# Design review: a minibinder against type-4 uracil-DNA glycosylase

The target was the type-4 uracil-DNA glycosylase of Candidatus Saccharibacteria.

Target sequence: MDEAARLEVLAAEIVAGDICHDLALQATQLVMGDGRADADIVFIGEAPGKNEDLQGKPFVGAAGTFLDEMLAAAQLRRQDVYITNIVKYRPPNNRDPLPEEKRAFWPYLMRQLQIIQPKVVITLGRHSGMAFIPDLAISRDHGNPRWAQFNGLKFLVIPLYHPAAALYNGALRQTLIDDFVRAAQLAAQASA

Starting binder: MIKRVLVRFFDGTQEEREIDIPDLEAVTEKMKEVFPEKFREIQTVYDLDEKSPLPFSYDFENQ

Predicted starting complex, target first:
Amino acid sequence: MDEAARLEVLAAEIVAGDICHDLALQATQLVMGDGRADADIVFIGEAPGKNEDLQGKPFVGAAGTFLDEMLAAAQLRRQDVYITNIVKYRPPNNRDPLPEEKRAFWPYLMRQLQIIQPKVVITLGRHSGMAFIPDLAISRDHGNPRWAQFNGLKFLVIPLYHPAAALYNGALRQTLIDDFVRAAQLAAQASA
Amino acid sequence: MIKRVLVRFFDGTQEEREIDIPDLEAVTEKMKEVFPEKFREIQTVYDLDEKSPLPFSYDFENQ
């Protein structure tokens, strides 16, 4: 069974297991992820927003538009990477996920990573970054890789500011672009 | 070996410990010993000296 089929089975397990029942009732659909199932680069945000919930794909709002610009700067497209979130149902009114919601989804995120086998994981925003780097200070650590091991899988973690930050602070636009271009170069070197 | 670790829970709280972890395979069992009531709430165990997550296995079984 190829990686894409295994991700589909995993998504079906989440739905069939009624993971986060109250979120599932309020969300339009599960937002599992999007992109290449054997990608070298995986982006991880915190949770879907309104547009993502409606379209069933991660990062498709204004922040997602800027994520596309970051990819283009590295000569990549969405089909070259994989994009997902820790929590895969939209929290009502875009509230932050609750601890029990993150706990429920965490094993499934680890299984996603084990299926994809990425070389590089890029966290988008401090909330997803701190899940991998508990002592994270985003202003200090953005763009700086750390080795990580989770469930026997080894990869580089590169924390970035959330792309939405560029929408509200133009000074961060170039920082995000530069950080991602460097991250993509590291991923290409690991693949060589 | 005694490791300085930062333990992050899913509620975002974090606790620093100095724990004798003889090998990386022992991390999960050591966390069960140190946090017997909060073990299932652990998201990440992080080595403060090496600045890297330690291997930690989440148990998928419902209790």

None of these binders was made or assayed; all structures and binding effects are predictions.

## Trial 1: Y58L and F60W

From what the model said, Y58L with F60W likely had little effect on binding. Binder loop residue F60 had rested against target P107 and R111, while Y58 only grazed target N151. Neither replacement kept a steady contact, suggesting that those interactions were dispensable here. The starting design remained the current lead.

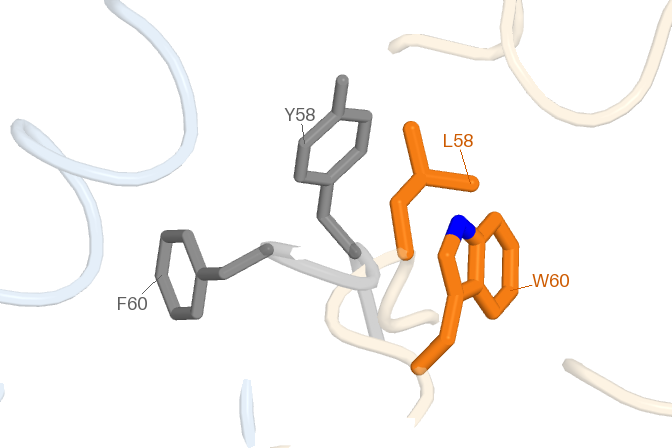
Y58L and F60W are overlaid with old side chains in gray and new ones in orange; target residues, blue in other close-ups, are too distant to be drawn. These views use one predicted model apiece and draw its polar contacts as dashes; the description keeps to bonds found in a majority of the models.

## Trial 2: L48E and F56A

Per the model, L48E with F56A probably impaired recognition of the target severely. These binder loop residues had only brushed target D135 and N151, respectively, yet the variant could not be placed reliably. A glutamate near D135 might be repelled, but such light contacts explain little of so large a loss.

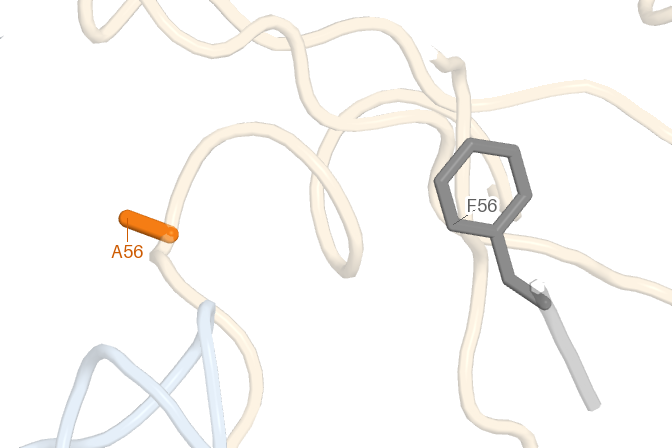
F56A is overlaid on the earlier pose, with no target residue near enough to draw.

## Trial 3: Q43N and L48V

The predicted verdict on Q43N with L48V was greatly reduced binding. Q43, on the binder's third strand, had lain against target W106 and A131, and the variant had no dependable pose. Asparagine is one methylene shorter and may not reach that surface, although L48V near target D135 could also have contributed.

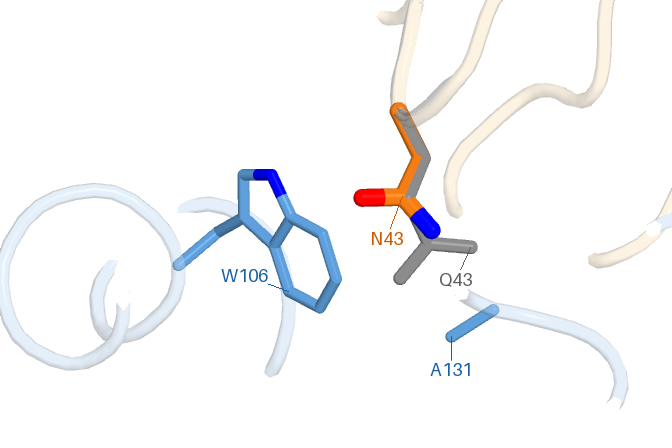
Q43N is overlaid on the earlier pose beside target W106 and A131.

## Trial 4: D11P and L54F

With D11P and L54F, the binder was expected to bind far worse. Its loop residue D11 had contacted target P99, and L54 had skimmed target Q149. No convincing complex emerged afterward. Proline restricts the backbone and may have distorted its loop, but that effect was not separated from the added bulk of phenylalanine.

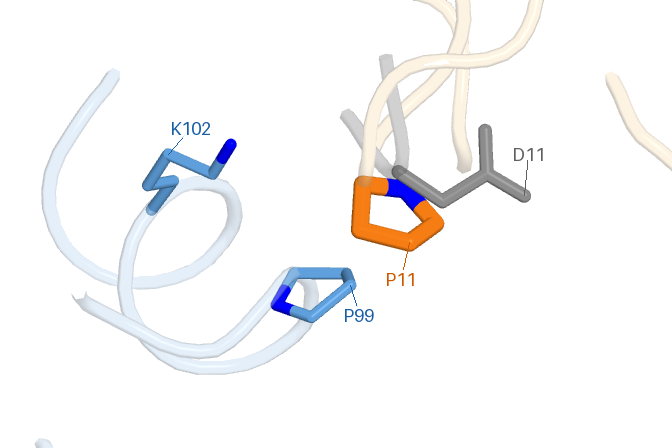
D11P is overlaid on the earlier pose beside target P99 and K102.

## Trial 5: Q43R and P53R

The model indicated that Q43R with P53R likely diminished binding sharply. Binder Q43 had met target W106 and A131, while P53, on the fourth strand, had met target A148 and F150. The variant's placement was uncertain. Both patches are largely nonpolar, so either might accommodate a long, charged arginine poorly.

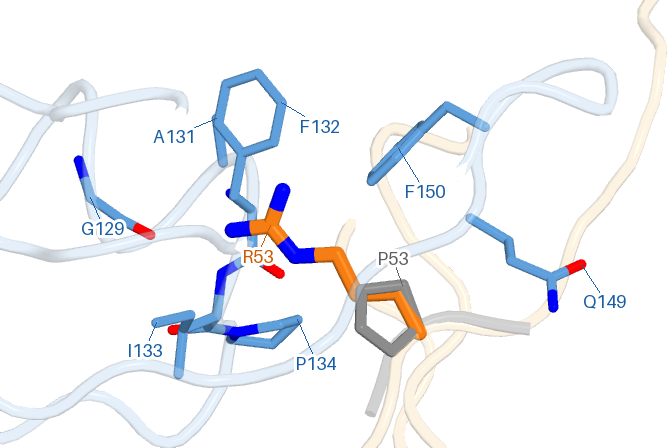
P53R is overlaid on the earlier pose, with target residues including F132, Q149 and F150.

## Trial 6: R40Q and Y46F

According to the model, R40Q with Y46F probably impaired recognition. On the binder's third strand, F46 preserved the tyrosine's packing against target I133, P134 and D135, but lost its hydrogen bonds to target D135 and R146. Binder position 40 stayed in marginal contact with target R103, making the missing hydroxyl the likelier cause, though it was not tested alone.

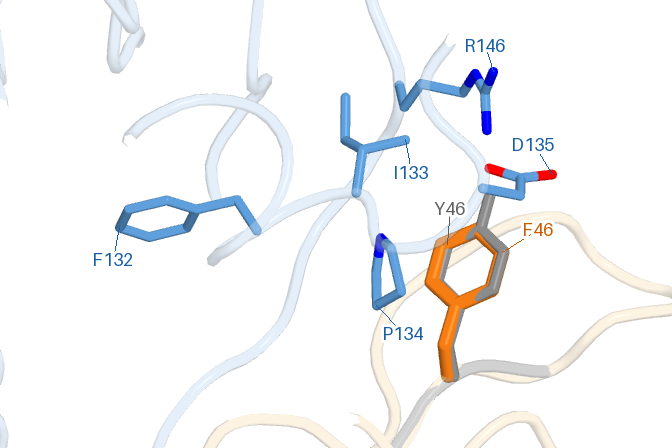
Y46F is shown with target F132, I133, P134, D135 and R146.

## Trial 7: R40Q and E41M

The computed verdict on R40Q with E41M was much weaker binding. Binder loop residue E41 had formed a salt bridge with target R103, and the variant found no reliable pose. R40Q had been compatible with a pose in trial 6, which points toward methionine or the combination, without showing that the charge itself was required.

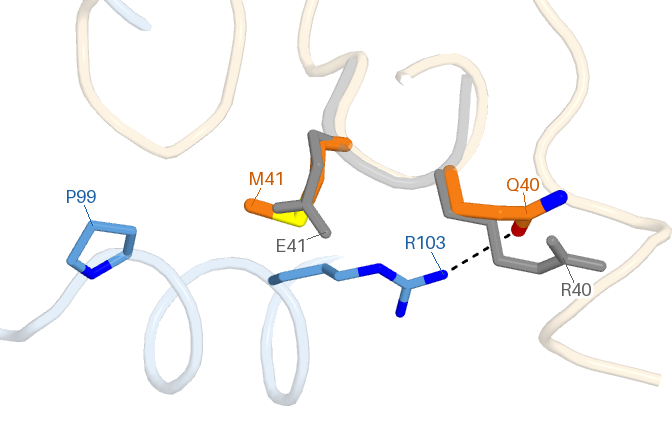
R40Q and E41M are shown with target P99 and R103.

## Trial 8: Q14Y and T44I

Given Q14Y and T44I, the binder was predicted to bind much worse. Its strand residues Q14 and T44 had hydrogen-bonded to the target backbone at P134 and A131, respectively. The variant could not be positioned with confidence. Isoleucine lacks threonine's hydroxyl and tyrosine needs more room than glutamine, so either mutation could have disturbed the fit.

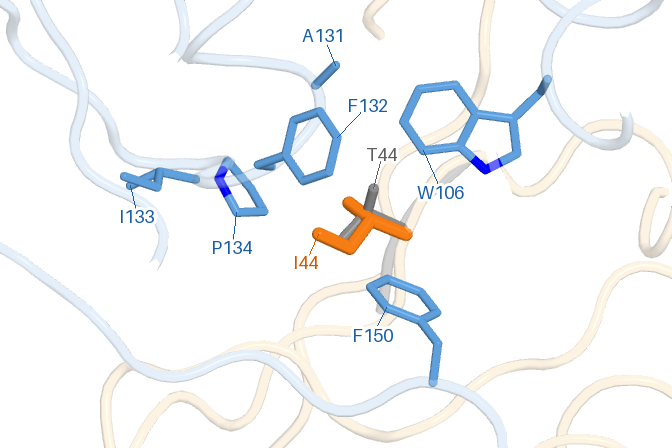
T44I is shown among target residues including W106, A131, F132 and P134.

## Trial 9: R40G and S57E

From what the model said, R40G with S57E likely enhanced binding. Both binder loop positions remained peripheral, G40 near target R103 and E57 near target N151 and G152. The gains came elsewhere: the backbone of binder K51 hydrogen-bonded to target R146, binder F56 formed a backbone-to-backbone hydrogen bond with target N151, and binder Y58 settled against target F150. Either mutation may have helped the binder reseat itself. Both were carried forward in the current lead.

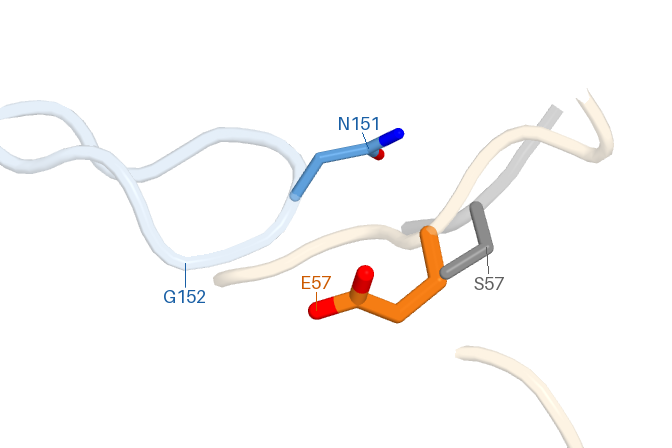
S57E is shown with target N151 and G152.

## Trial 10: Y58K and Q63E

Per the model, Y58K with Q63E probably caused a large loss of recognition. In the current lead, Y58 had packed against target W106, M110 and F150, hydrogen-bonding to W106 and, through its backbone, to target N151. Binder Q63 had leaned on target P107. Neither replacement held a contact, and the new backbone bonds of binder K51 and F56 disappeared. Lysine was plausibly a poor match for this nonpolar patch, though Q63E may share the responsibility.

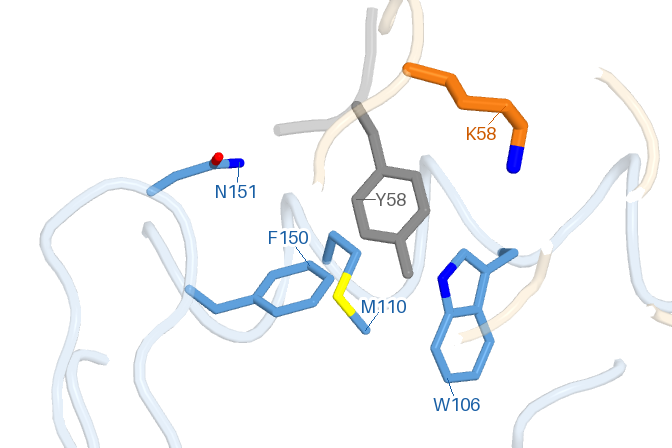
Y58K is shown with target W106, M110, F150 and N151.

## Trial 11: L6Y and S52T

The modelled verdict on L6Y with S52T was sharply reduced binding. L6, on the binder's first strand, had sat against target P134 and D135, while S52 lightly touched target R146 and W147. No trustworthy pose remained. Crowding by the larger tyrosine is one possibility, and a poor fit of branched threonine is another.

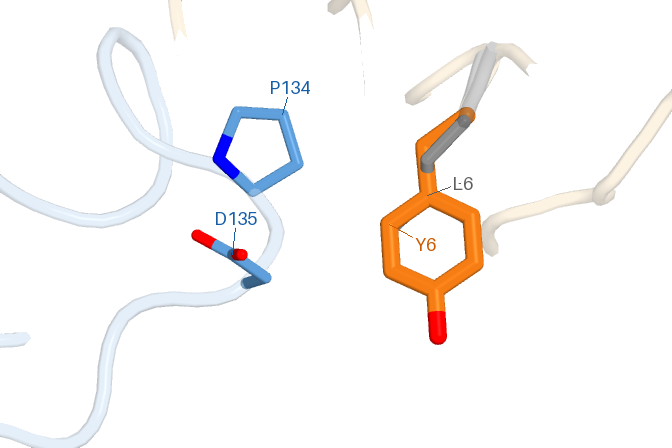
L6Y is shown with target P134 and D135.

## Trial 12: E41L and P53I

With E41L and P53I, the binder was expected to bind better. Where binder P53 had contacted target A148 and F150, I53 packed against target F132, A148 and V157 and made backbone-to-backbone hydrogen bonds with target W147 and Q149. Proline has no amide hydrogen, so replacing it plausibly let the fourth strand pair with the target's strand.

Binder L41 still lay against target R103, without the salt bridge, and the backbone of binder G40 now bonded to that arginine. Binder T44 and Y46 gained packing against target F132 and R146, respectively. In exchange, target D135 lost its hydrogen bond to binder Y46 and its salt bridge to binder K51, whose backbone also released target R146. Both mutations entered the current lead, their separate contributions unresolved.

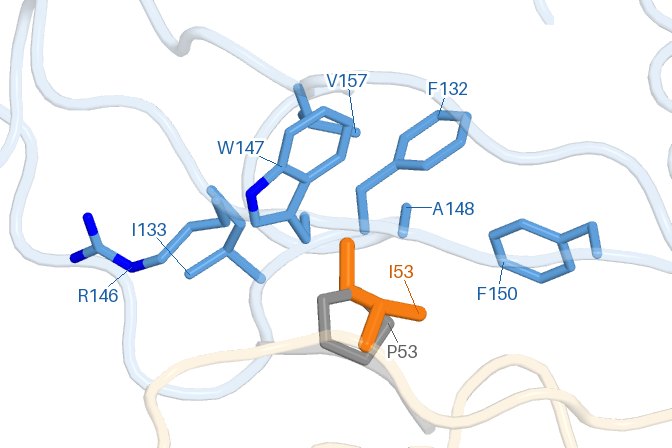
P53I is shown among target residues including F132, W147, A148, F150 and V157.

## Trial 13: Q14T and F60P

The model indicated that Q14T with F60P likely enhanced binding. Binder T14 only grazed target P134, giving up glutamine's hydrogen bond to its backbone. Binder F60 had by now covered target P107, M110 and R111, whereas P60 scarcely reached P107. Binder L48 also stopped packing against target D135. These losses do not explain the improvement, but both mutations joined the current lead.

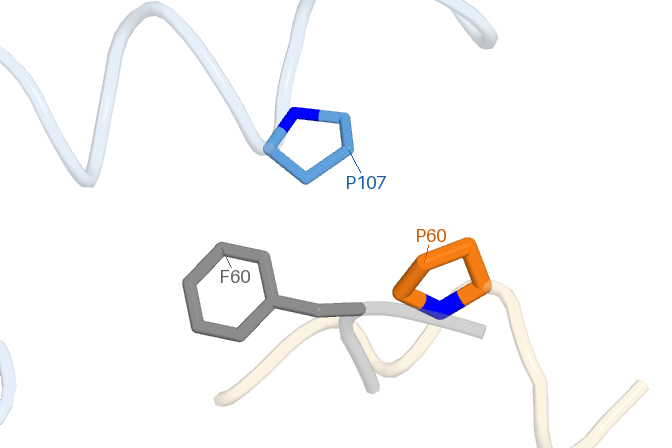
F60P is shown beside target P107, with the old binder overlaid on the new pose.

## Trial 14: L6V and Q63F

According to the model, L6V with Q63F probably impaired recognition. The shorter binder V6 kept target P134 but lost D135, while F63 turned a glancing contact with target R103 into packing against R103 and P107. Binder Y58 switched its hydrogen bond from target R103 to W106 and picked up target M110. The shorter reach at position 6, or this rearrangement, may have outweighed the added packing.

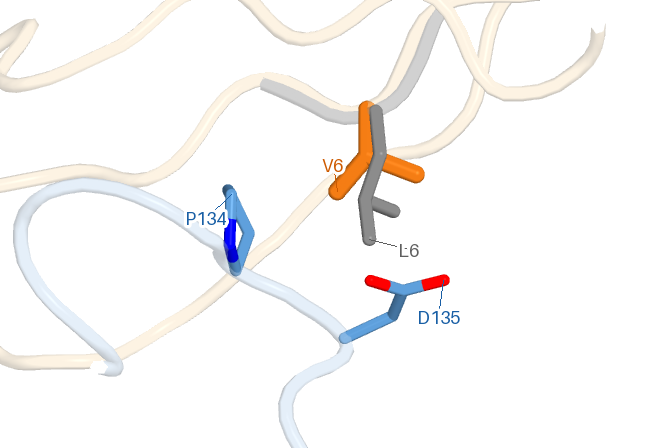
L6V is shown with target P134 and D135.

## Trial 15: S52N and F56W

The predicted verdict on S52N with F56W was reduced binding. Binder N52 rested on target W147 as serine had. Binder W56, like phenylalanine, only skimmed target F150, adding a faint touch on target N151. Such similar contacts leave the decline unexplained.

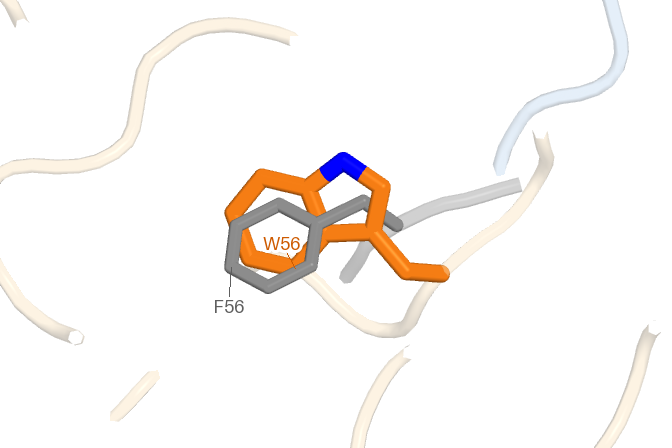
F56W is shown with no target residue near enough to draw.

## Trial 16: L41F and Q43K

Given L41F and Q43K, the binder was predicted to bind far worse. Its L41 had lain along target R103 and its Q43 against target W106 and A131, and the variant had no credible pose. Phenylalanine may have been too bulky, or lysine's charge unwelcome near R103. Every trial replacing Q43 had fared badly, although always alongside another mutation.

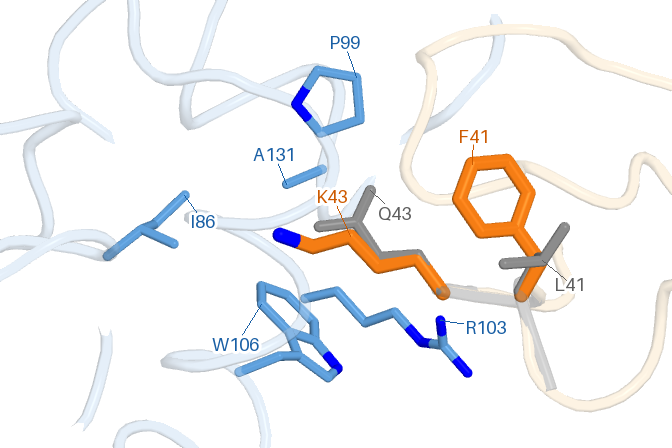
L41F and Q43K are overlaid on the earlier pose, with target residues including R103, W106 and A131.

## Trial 17: R8K and P55T

From what the model said, R8K with P55T likely diminished binding greatly. On the binder's first strand, K8 kept the hydrogen bond to the backbone of target M130 and the packing against M130 and P134. It lost target A131, but also an unfavorable approach to the like-charged target K102. Binder T55 touched target Q149 more lightly than proline had. Binder F56 moved against target W106, M110 and F132, while Y58 lost its bond to target R103. Removing proline may have reorganized that loop, but the contacts do not account for the size of the loss.

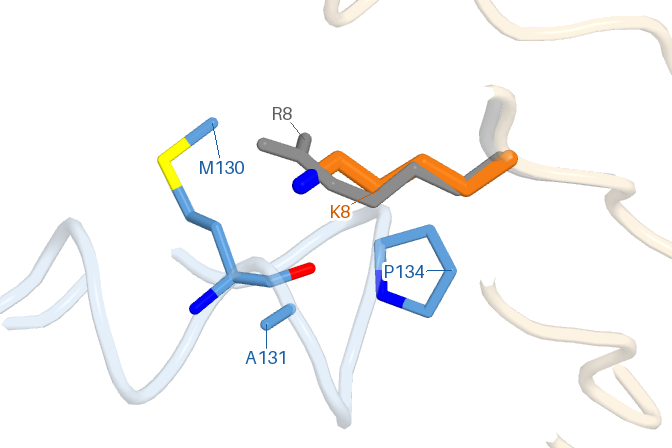
R8K is shown with target M130, A131 and P134.

## Q14T, R40G, E41L, P53I, S57E and F60P together

The best design came from trial 13. It was predicted to bind far better than the start, with a confidently modelled interface.

Final binder: MIKRVLVRFFDGTTEEREIDIPDLEAVTEKMKEVFPEKFGLIQTVYDLDEKSILPFEYDPENQ

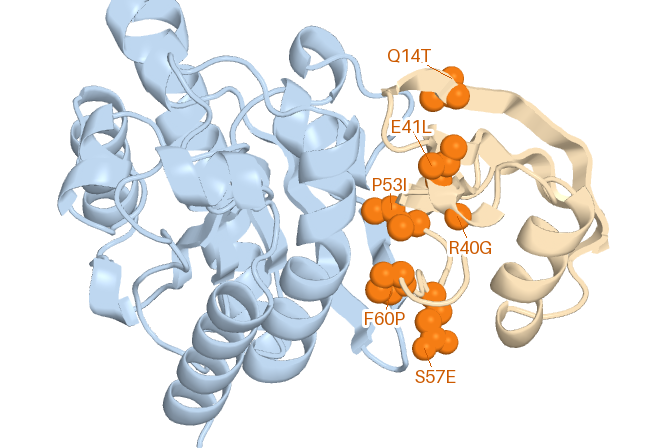
The final complex is shown with the target pale blue, the binder pale orange and side chains that differ from the start as orange spheres.

## What the predictions favor

Along the target strand from R146 to F150, the predictions favored backbone pairing and nonpolar packing, both supplied by isoleucine at binder position 53. Its neighbors stayed compact, with S52 against target W147 and P55 against target Q149.

Around target M130 to D135, they favored side chains that combine packing with hydrogen bonding: binder R8 and T44 to the target backbone, and Y46 to target R146. Leucine at binder position 6 fared better than variants carrying valine or tyrosine.

On the target helix bearing R103 and W106, the preferred binder offered aromatic F10, aliphatic L41 and neutral Q43, with D11 against target P99. Binder Y58 and the backbone of G40 hydrogen-bonded to R103, and a salt bridge there was not required.

Because mutations came in pairs, the cautions are inferences. The predictions disfavored positive charge at binder positions 43, 53 and 58, shortening Q43, proline at 11, and removing the hydroxyls at 44 and 46. Extra contact was no guarantee of stronger predicted binding: variants with larger aromatics at 56 or 63 fell behind, while the one with smaller residues at 14 and 60 moved ahead.